# Designing a minibinder against sulfiredoxin

The target is sulfiredoxin from Schizosaccharomyces pombe.

Target sequence: MTSIHTGSNNNIVELDMSELIRPIPPVLDMNKVNSMMETMTGKTPPASCGLTSEDLEAGELPPVDVLTFKKSGKPYYFAFGGCHRLRAHDEAGRKKVRCKLVNCSPNTLRLYLGASANKFLDSD

Its site combines hydrophobic surfaces (Ile24, Val27, Phe80, Tyr112, Leu113) with charged residues (Lys32, Asp65, Arg85, Lys100). The 89-residue binder meets it mainly through helix 1, helix 4 and the loop preceding helix 4.

Starting binder: SLSSVDLFRLAYGYTQAGRIDEAKYYADILAERFLEKYKNNPKLVDALKNPSAEVSVDDLPGPPTPDDILLMIFAQLYKVVKKLKKENQ

Backbone model:
């Protein structure tokens, strides 16, 4: 039935924002984006963003959840949520973002997106 | 009856086609299922209702199940569908 991996246990990496594929456009509350930017500058604590905190350093936001799999040896990284954090990073000029990797299969993506998955997986 | 994955695919497919009434019809059915399934998890309920909500796999009591993953993806789509439906009024 399911092949979902248990990737919630500290599989955190920094990825370039350019590596993230975002199939669903954001819907943003810019007050929340601005609050996150203040956290990134160290002016407010990370917990003020309303997310479950972990052992966060000053200026850190919680990692963005990223579905990942390999296809033909190439890793793919899909971000479906985290739109406020991603916008805050972009507005702050940051090139890298902390990501919590959740392993999945390419079939999972095709199951959810149908034929639309092809445009994200067949980069040529 | 349609599975949660079937409902998601219909909502997503109709959104991509610009057919927002159909997208919302199926999205509302799936949202009601998830609201009932996750009624005892306030953060996940908030993710379905609040466009500014941020949730993480760390908010789950254990490893993410397939429905947990689908919910997190669907919560983003549902925000889009509701925004587009409102703009069509």
């Amino acid at each position: 039935m399911t092949s979902i991996h248990t990737g919630s246990n500290n599989n955190i990496v920094e990825l370039d924002m350019s590596e993230l594929i975002r199939p669903i456009p954001p819907v943003l509350d810019m007050n929340k984006v601005n609050s996150m930017m203040e956290t990134m500058t160290g002016k407010t604590p990370p917990a003020s963003c309303g997310l479950t905190s972990e052992d966060l350093e000053a200026g850190e936001l919680p990692p963005v959840d990223v579905l990942t799999f390999k296809k033909s040896g190439k890793p793919y990284y899909f971000a479906f949520g985290g739109c406020h954090r991603l916008r805050a990073h972009d507005e702050a000029g940051r090139k890298k973002v902390r990501c919590k990797l959740v392993n999945c299969s390419p079939n999972t993506l095709r199951l959810y997106l149908g034929a639309s998955a092809n445009k994200f997986l067949d980069s040529d | 009856s349609l599975s949660s994955v079937d409902l998601f695919r219909l909502a997503y497919g109709y959104t991509q086609a610009g057919r927002i009434d159909e997208a919302k019809y199926y999205a509302d059915i799936l949202a009601e299922r998830f609201l009932e399934k996750y009624k005892n998890n306030p953060k996940l309920v908030d993710a379905l209702k609040n466009p500014s909500a941020e949730v993480s796999v760390d908010d789950l009591p254990g490893p993410p199940t397939p429905d947990d993953i689908l919910l997190m993806i669907f919560a983003q789509l549902y925000k889009v569908v509701k925004k587009l439906k409102k703009e069509n009024q």

All structures and changes in binding described here are computed predictions, not laboratory measurements. Each variant mutates the parent sequence, the best binder so far, and is compared with it. Mutations carry forward only where stated.

## Arginine 9 to glycine, glutamate 54 to aspartate, proline 64 to leucine

What follows from removing a helix 1 side chain while altering the loop?

Result: Predicted binding is weaker. Gly9 loses arginine's packing against target Tyr112 and may destabilize the helix. Asp54 trades hydrogen bonds to target His84 for a salt bridge with Lys32, while position 64 stays peripheral.

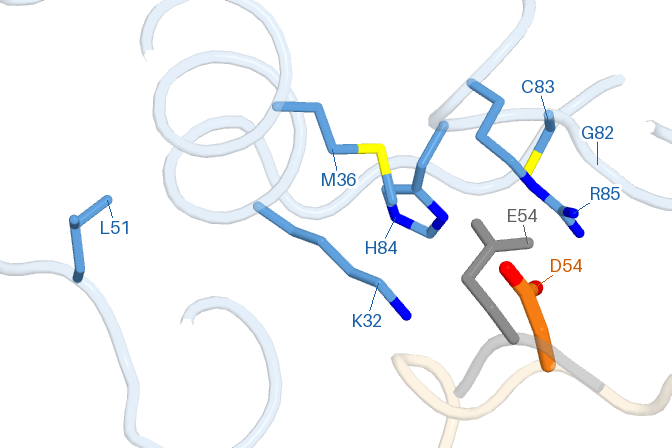
Glutamate 54 (old, gray) to aspartate (new, orange), with target Lys32, His84 and Arg85 (blue). Each close-up shows one of several predicted models, with close polar atoms joined by dashes; the text follows the consensus of the predictions, so the two can differ.

## Tyrosine 12 to leucine, proline 63 to aspartate, isoleucine 73 to valine

How do smaller side chains on helices 1 and 4 fare?

Result: The modelled interface deteriorates. The binder shifts, position 12 moves from target Leu113 to Ile24, and Val73 keeps target Phe80 but loses Tyr112, suggesting a poorer fit. Asp63 makes no lasting contact.

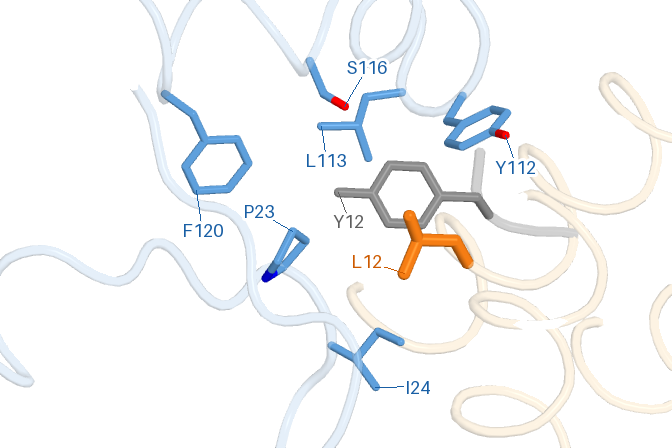
Tyrosine 12 to leucine, with target Ile24 and Leu113.

## Phenylalanine 8 to isoleucine, glutamine 76 to leucine

Do aliphatic side chains suit these helical positions?

Result: Predicted binding is far weaker. The parent's Phe8 lies against target Tyr112, and its Gln76 hydrogen-bonds to the backbone of target Pro25. Losing either could matter, but the variant cannot be placed reliably.

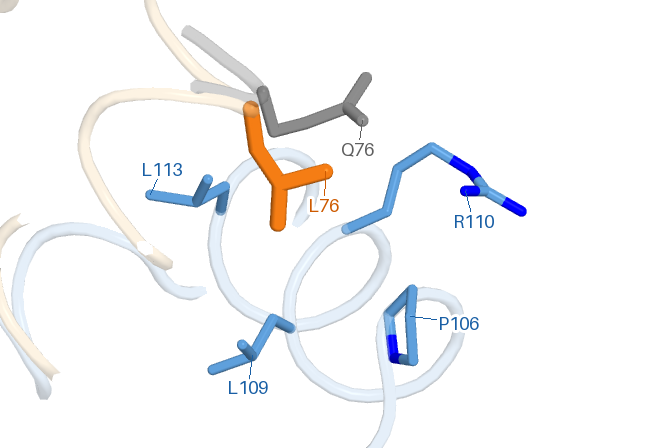
Glutamine 76 to leucine, with the old binder laid onto the new pose, and target Leu109 and Leu113.

## Serine 52 to histidine, isoleucine 73 to tyrosine, lysine 83 to methionine

What do new rings in the loop and helix 4 bring?

Result: The modelled interface deteriorates sharply. His52 gains hydrogen bonds to target Asp29 and Lys32, Tyr73 adds target Leu67, and Met83 retains target Val27. These contacts do not explain the decline.

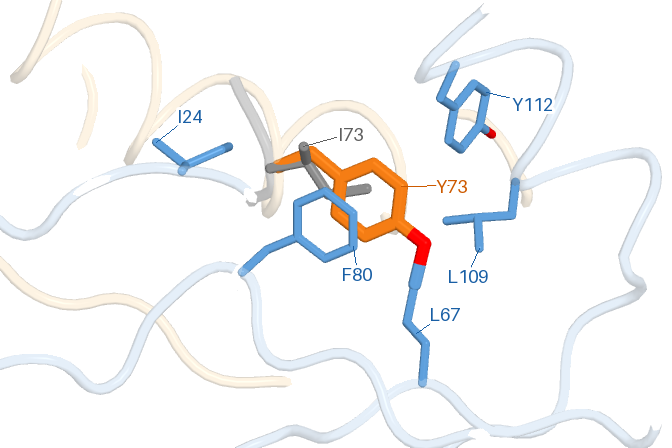
Isoleucine 73 to tyrosine, with target Leu67, Phe80 and Tyr112.

## Glutamate 54 to aspartate, valine 57 to isoleucine

Do conservative loop mutations matter?

Result: Predicted binding is essentially unchanged. Asp54 keeps the salt bridge to target Arg85 and exchanges His84 for Lys32, perhaps an even trade. Ile57 preserves the backbone hydrogen bond to target Asp65 but loses packing against Lys100.

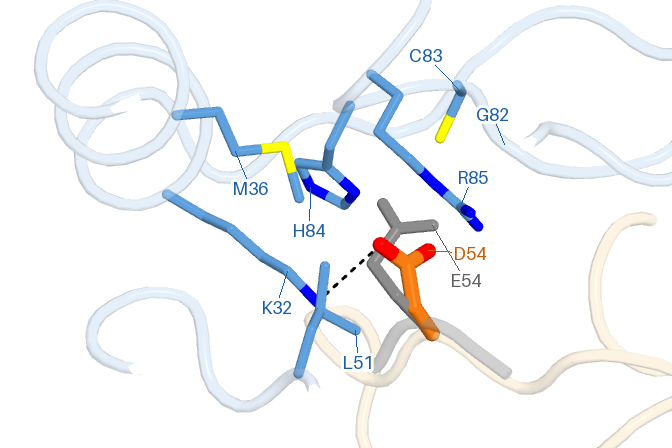
Glutamate 54 to aspartate, with target Lys32, His84 and Arg85.

## Phenylalanine 8 to lysine, glutamine 16 to leucine, proline 51 to leucine

What happens when a charge replaces a helix 1 ring, alongside new peripheral leucines?

Result: Much weaker binding is predicted. No dependable binding geometry emerges. Removing the aromatic contact with target Tyr112 is a plausible cause, although the leucines may contribute.

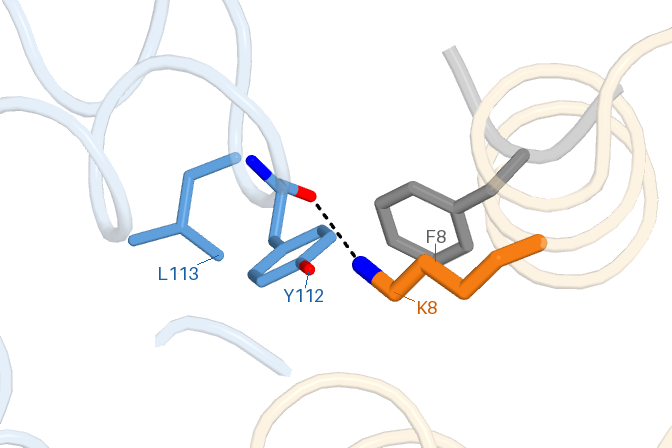
Phenylalanine 8 to lysine, with target Tyr112 and Leu113.

## Valine 5 to isoleucine, glutamine 76 to phenylalanine

How does extra hydrophobic bulk on helices 1 and 4 fare?

Result: The modelled interface deteriorates. In a shifted pose, Ile5 loses target Tyr112. Phe76 reaches target Gly81 and Cys83 but cannot reproduce glutamine's hydrogen bond to the Pro25 backbone, which may outweigh the added packing.

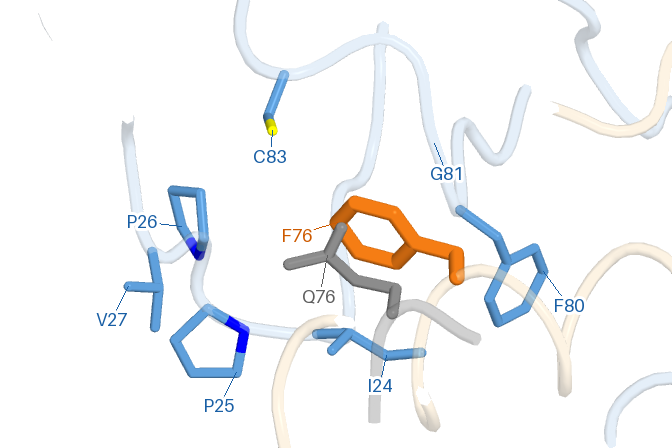
Glutamine 76 to phenylalanine, with target Ile24, Pro25 and Phe80.

## Phenylalanine 8 to lysine, serine 52 to aspartate, serine 56 to asparagine

How does the helix 1 lysine behave alongside polar loop mutations?

Result: Predicted binding is probably weaker. Lys8 hydrogen-bonds to the backbone of target Tyr112, Asp52 pairs with target Lys32, and Asn56 meets target Leu51. These gains may not repay the lost aromatic packing.

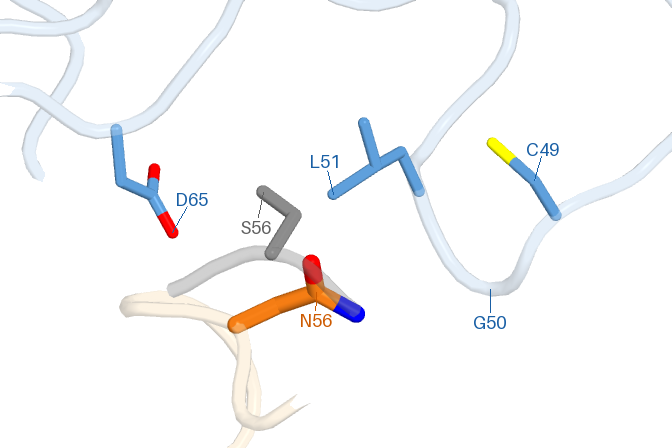
Serine 56 to asparagine, with target Leu51 and Asp65.

## Valine 5 to threonine, serine 52 to glycine, isoleucine 73 to aspartate

What comes of more polar helices and a more flexible loop?

Result: Predicted binding becomes far weaker, and the binder's placement is uncertain. The parent's Ile73 sits against target Phe80 and Tyr112, where burying a carboxylate is likely costly. The other mutations may share responsibility.

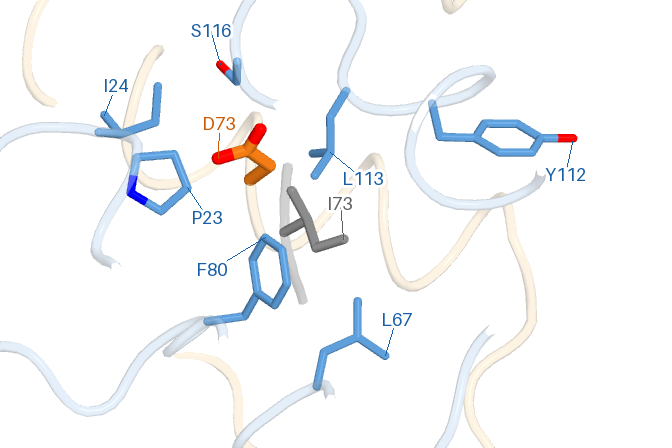
Isoleucine 73 to aspartate, with target Phe80 and Tyr112.

## Tyrosine 12 to methionine, serine 56 to histidine, lysine 79 to isoleucine

Can a flexible side chain replace a helix 1 ring in this combination?

Result: The modelled interface deteriorates. As the binder shifts, Met12 leaves target Leu113 for Pro23 and Ile24, suggesting that tyrosine helps set the pose. His56 only grazes the target, and Ile79 retains target Val27.

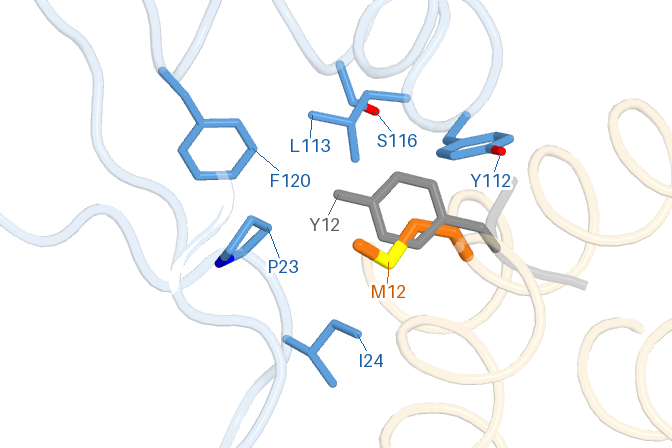
Tyrosine 12 to methionine, with target Pro23, Ile24 and Leu113.

## Valine 5 to leucine, proline 51 to serine, glutamine 76 to tryptophan

Does helix 4 suit a ring that can donate a hydrogen bond?

Result: Weaker binding is predicted. Trp76 bonds to the backbone of target Phe80 instead of Pro25, again suggesting that glutamine's particular bond matters. Leu5 keeps valine's partners, and Ser51 has no stable contact.

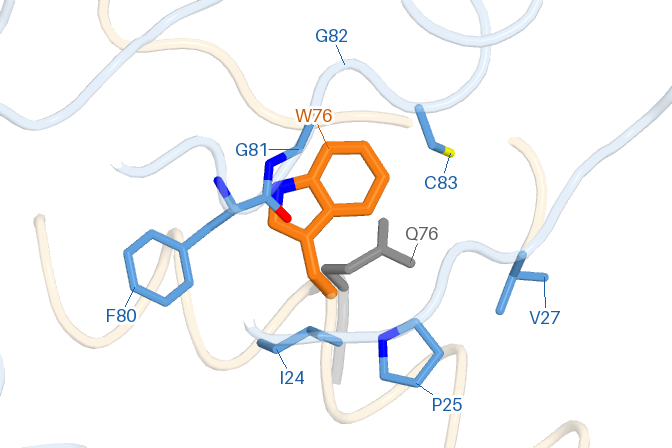
Glutamine 76 to tryptophan, with target Pro25, Phe80 and Gly81.

## Valine 55 to isoleucine, proline 66 to glutamate

What do mutations at the interface's edge do?

Result: The modelled interface holds about level. The pose shifts and the backbone of Glu66, in helix 4, hydrogen-bonds to target Tyr112, while loop residue Ile55 stays marginal. New contacts need not bring a net gain.

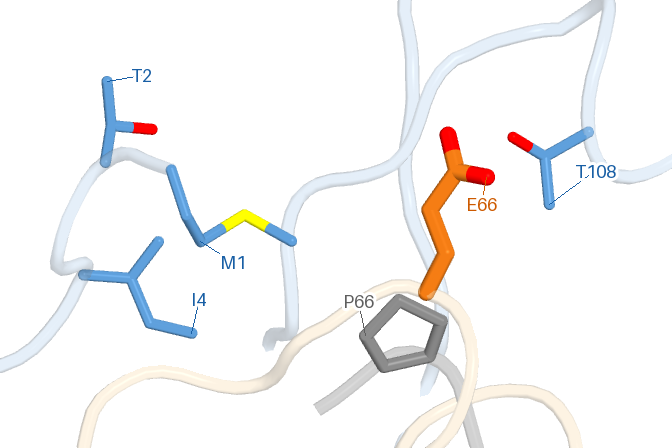
Proline 66 to glutamate, with target Ile4 and Thr108.

## Serine 52 to tyrosine, glutamate 54 to aspartate

What happens when an aromatic loop residue accompanies the shorter acid?

Result: Predicted binding is stronger, and this becomes the parent sequence. Where serine hardly reached the target, Tyr52 lies against its Val27, Leu28, Asp29 and His84, with a backbone hydrogen bond to Lys32. Asp54 retains target Arg85. Because aspartate brought no gain in earlier combinations, tyrosine's broad packing is the likelier cause, though the pair may cooperate.

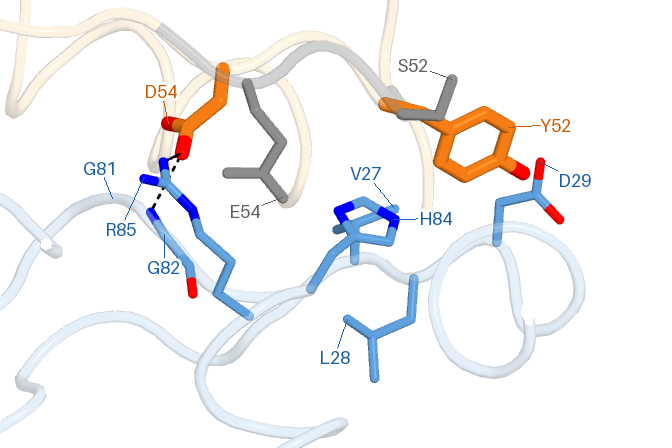
Serine 52 to tyrosine and glutamate 54 to aspartate, with target Val27, His84 and Arg85.

## Phenylalanine 34 to tyrosine, leucine 60 to phenylalanine, leucine 77 to histidine

Do positions with little or no target contact matter?

Result: The modelled interface improves, and all three mutations carry forward. In helix 4, His77 rests against target Ile24, which leucine only brushed, and binder Phe8 gains target Leu113. Tyr34 and Phe60 lack steady contacts, so any contribution from them is probably indirect.

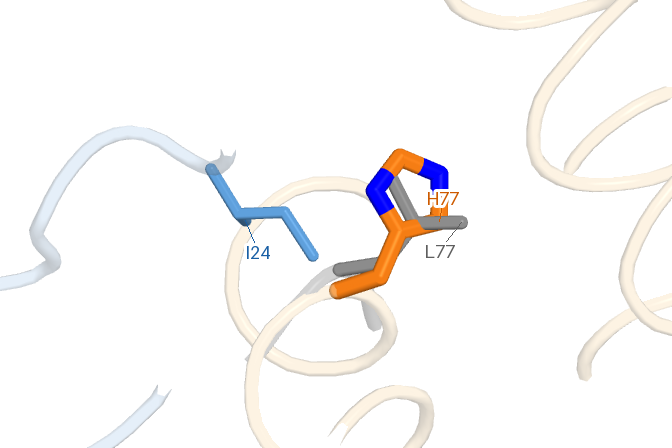
Leucine 77 to histidine, with target Ile24.

## Tyrosine 52 to aspartate, lysine 82 to arginine

How does an acid compare with the loop's tyrosine?

Result: Predicted binding is weaker. Asp52 forms a salt bridge with target Lys32 but gives up the ring's broad packing and approaches negatively charged target Asp29, both plausible penalties. Arg82 makes no lasting contact.

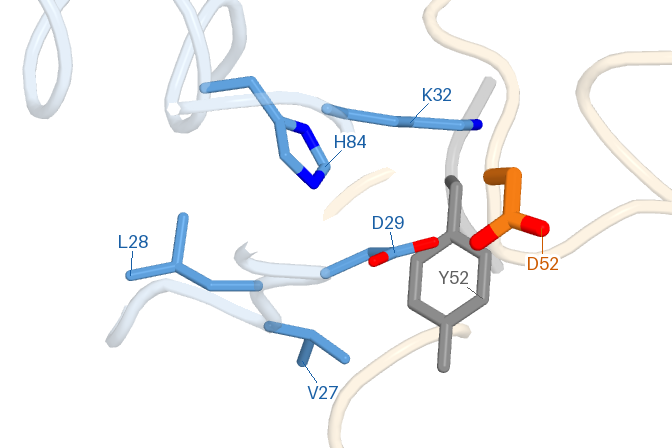
Tyrosine 52 to aspartate, with target Asp29 and Lys32.

## Arginine 9 to lysine, aspartate 54 to glutamate, histidine 77 to leucine

What do two reversions and a conservative helix 1 mutation produce?

Result: The modelled interface deteriorates. Lys9 lacks arginine's hydrogen bond to the backbone of target Leu111, and Leu77 largely loses target Ile24. Glu54 adds hydrogen bonds to target Cys83 and His84, apparently without compensating.

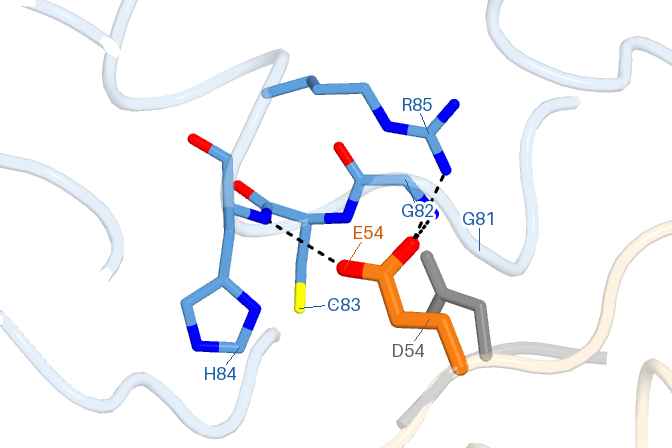
Aspartate 54 to glutamate, with target Gly82, His84 and Arg85.

## Arginine 9 to valine, leucine 70 to phenylalanine, lysine 83 to phenylalanine

How do hydrophobic replacements along helices 1 and 4 fare?

Result: Far weaker binding is predicted. Val9 scarcely reaches target Leu111 and Tyr112, Phe83 loses target Val27, and Phe70 keeps target Tyr112. The long basic side chains may supply reach that their replacements lack.

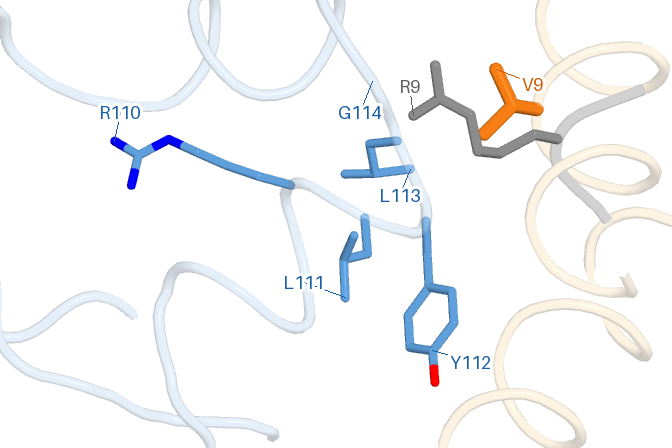
Arginine 9 to valine, with target Leu111 and Tyr112.

## Alanine 11 to serine, arginine 33 to lysine, proline 64 to leucine

What does a loop leucine do alongside mutations outside the interface?

Result: The modelled interface improves slightly, and the mutations are kept. Leu64 packs against target Val102, which proline only grazed, although binder contacts with target Ile24, Asp65 and Leu67 are lost at positions 77, 72 and 69. Leucine made no such gain earlier, so any benefit may depend on context.

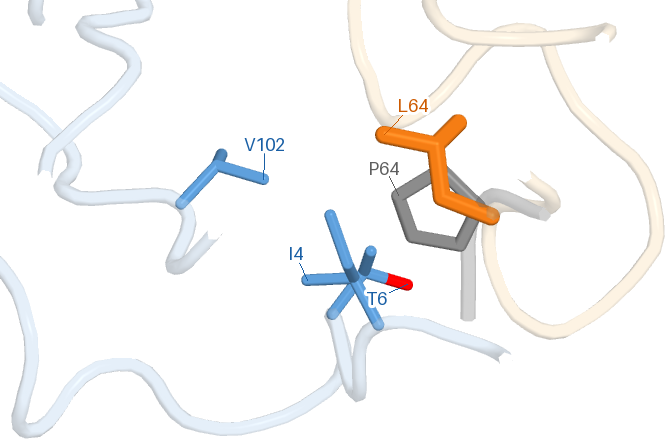
Proline 64 to leucine, with target Ile4, Thr6 and Val102.

## The resulting binder

This last variant is the best overall, with far stronger predicted binding than the start. It carries the new residues Ser11, Lys33, Tyr34, Tyr52, Asp54, Phe60, Leu64 and His77.

Final binder: SLSSVDLFRLSYGYTQAGRIDEAKYYADILAEKYLEKYKNNPKLVDALKNPYADVSVDDFPGPLTPDDILLMIFAQHYKVVKKLKKENQ

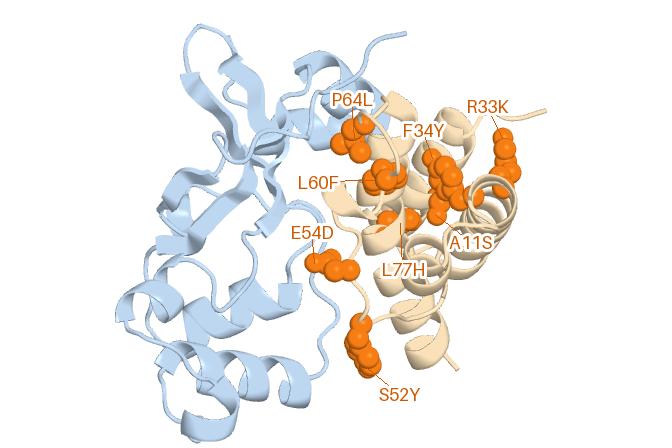
The final complex, with the target pale blue, the binder pale orange and mutated side chains as orange spheres.

## What this target wants

Because mutations came in groups, individual preferences are inferences. The predictions favor hydrophobic binder residues against target Phe80 and Leu111 to Leu113: aromatics at 8 and 12, and aliphatics at 5, 70 and 73. They also favor arginine at 9, glutamine at 76 to bond with the backbone of target Pro25, and lysine at 83 against target Val27.

In the binder's loop, they favor tyrosine at 52 against target Val27 and His84, acids at 54 and 58 for target Arg85 and Lys100, and aliphatics at 57 and perhaps 64 against target Val102.

They disfavor combinations that put charge at binder positions 8, 52 or 73, shorten 9, resize 73, or replace Gln76 with a hydrophobic residue, even when new contacts appear.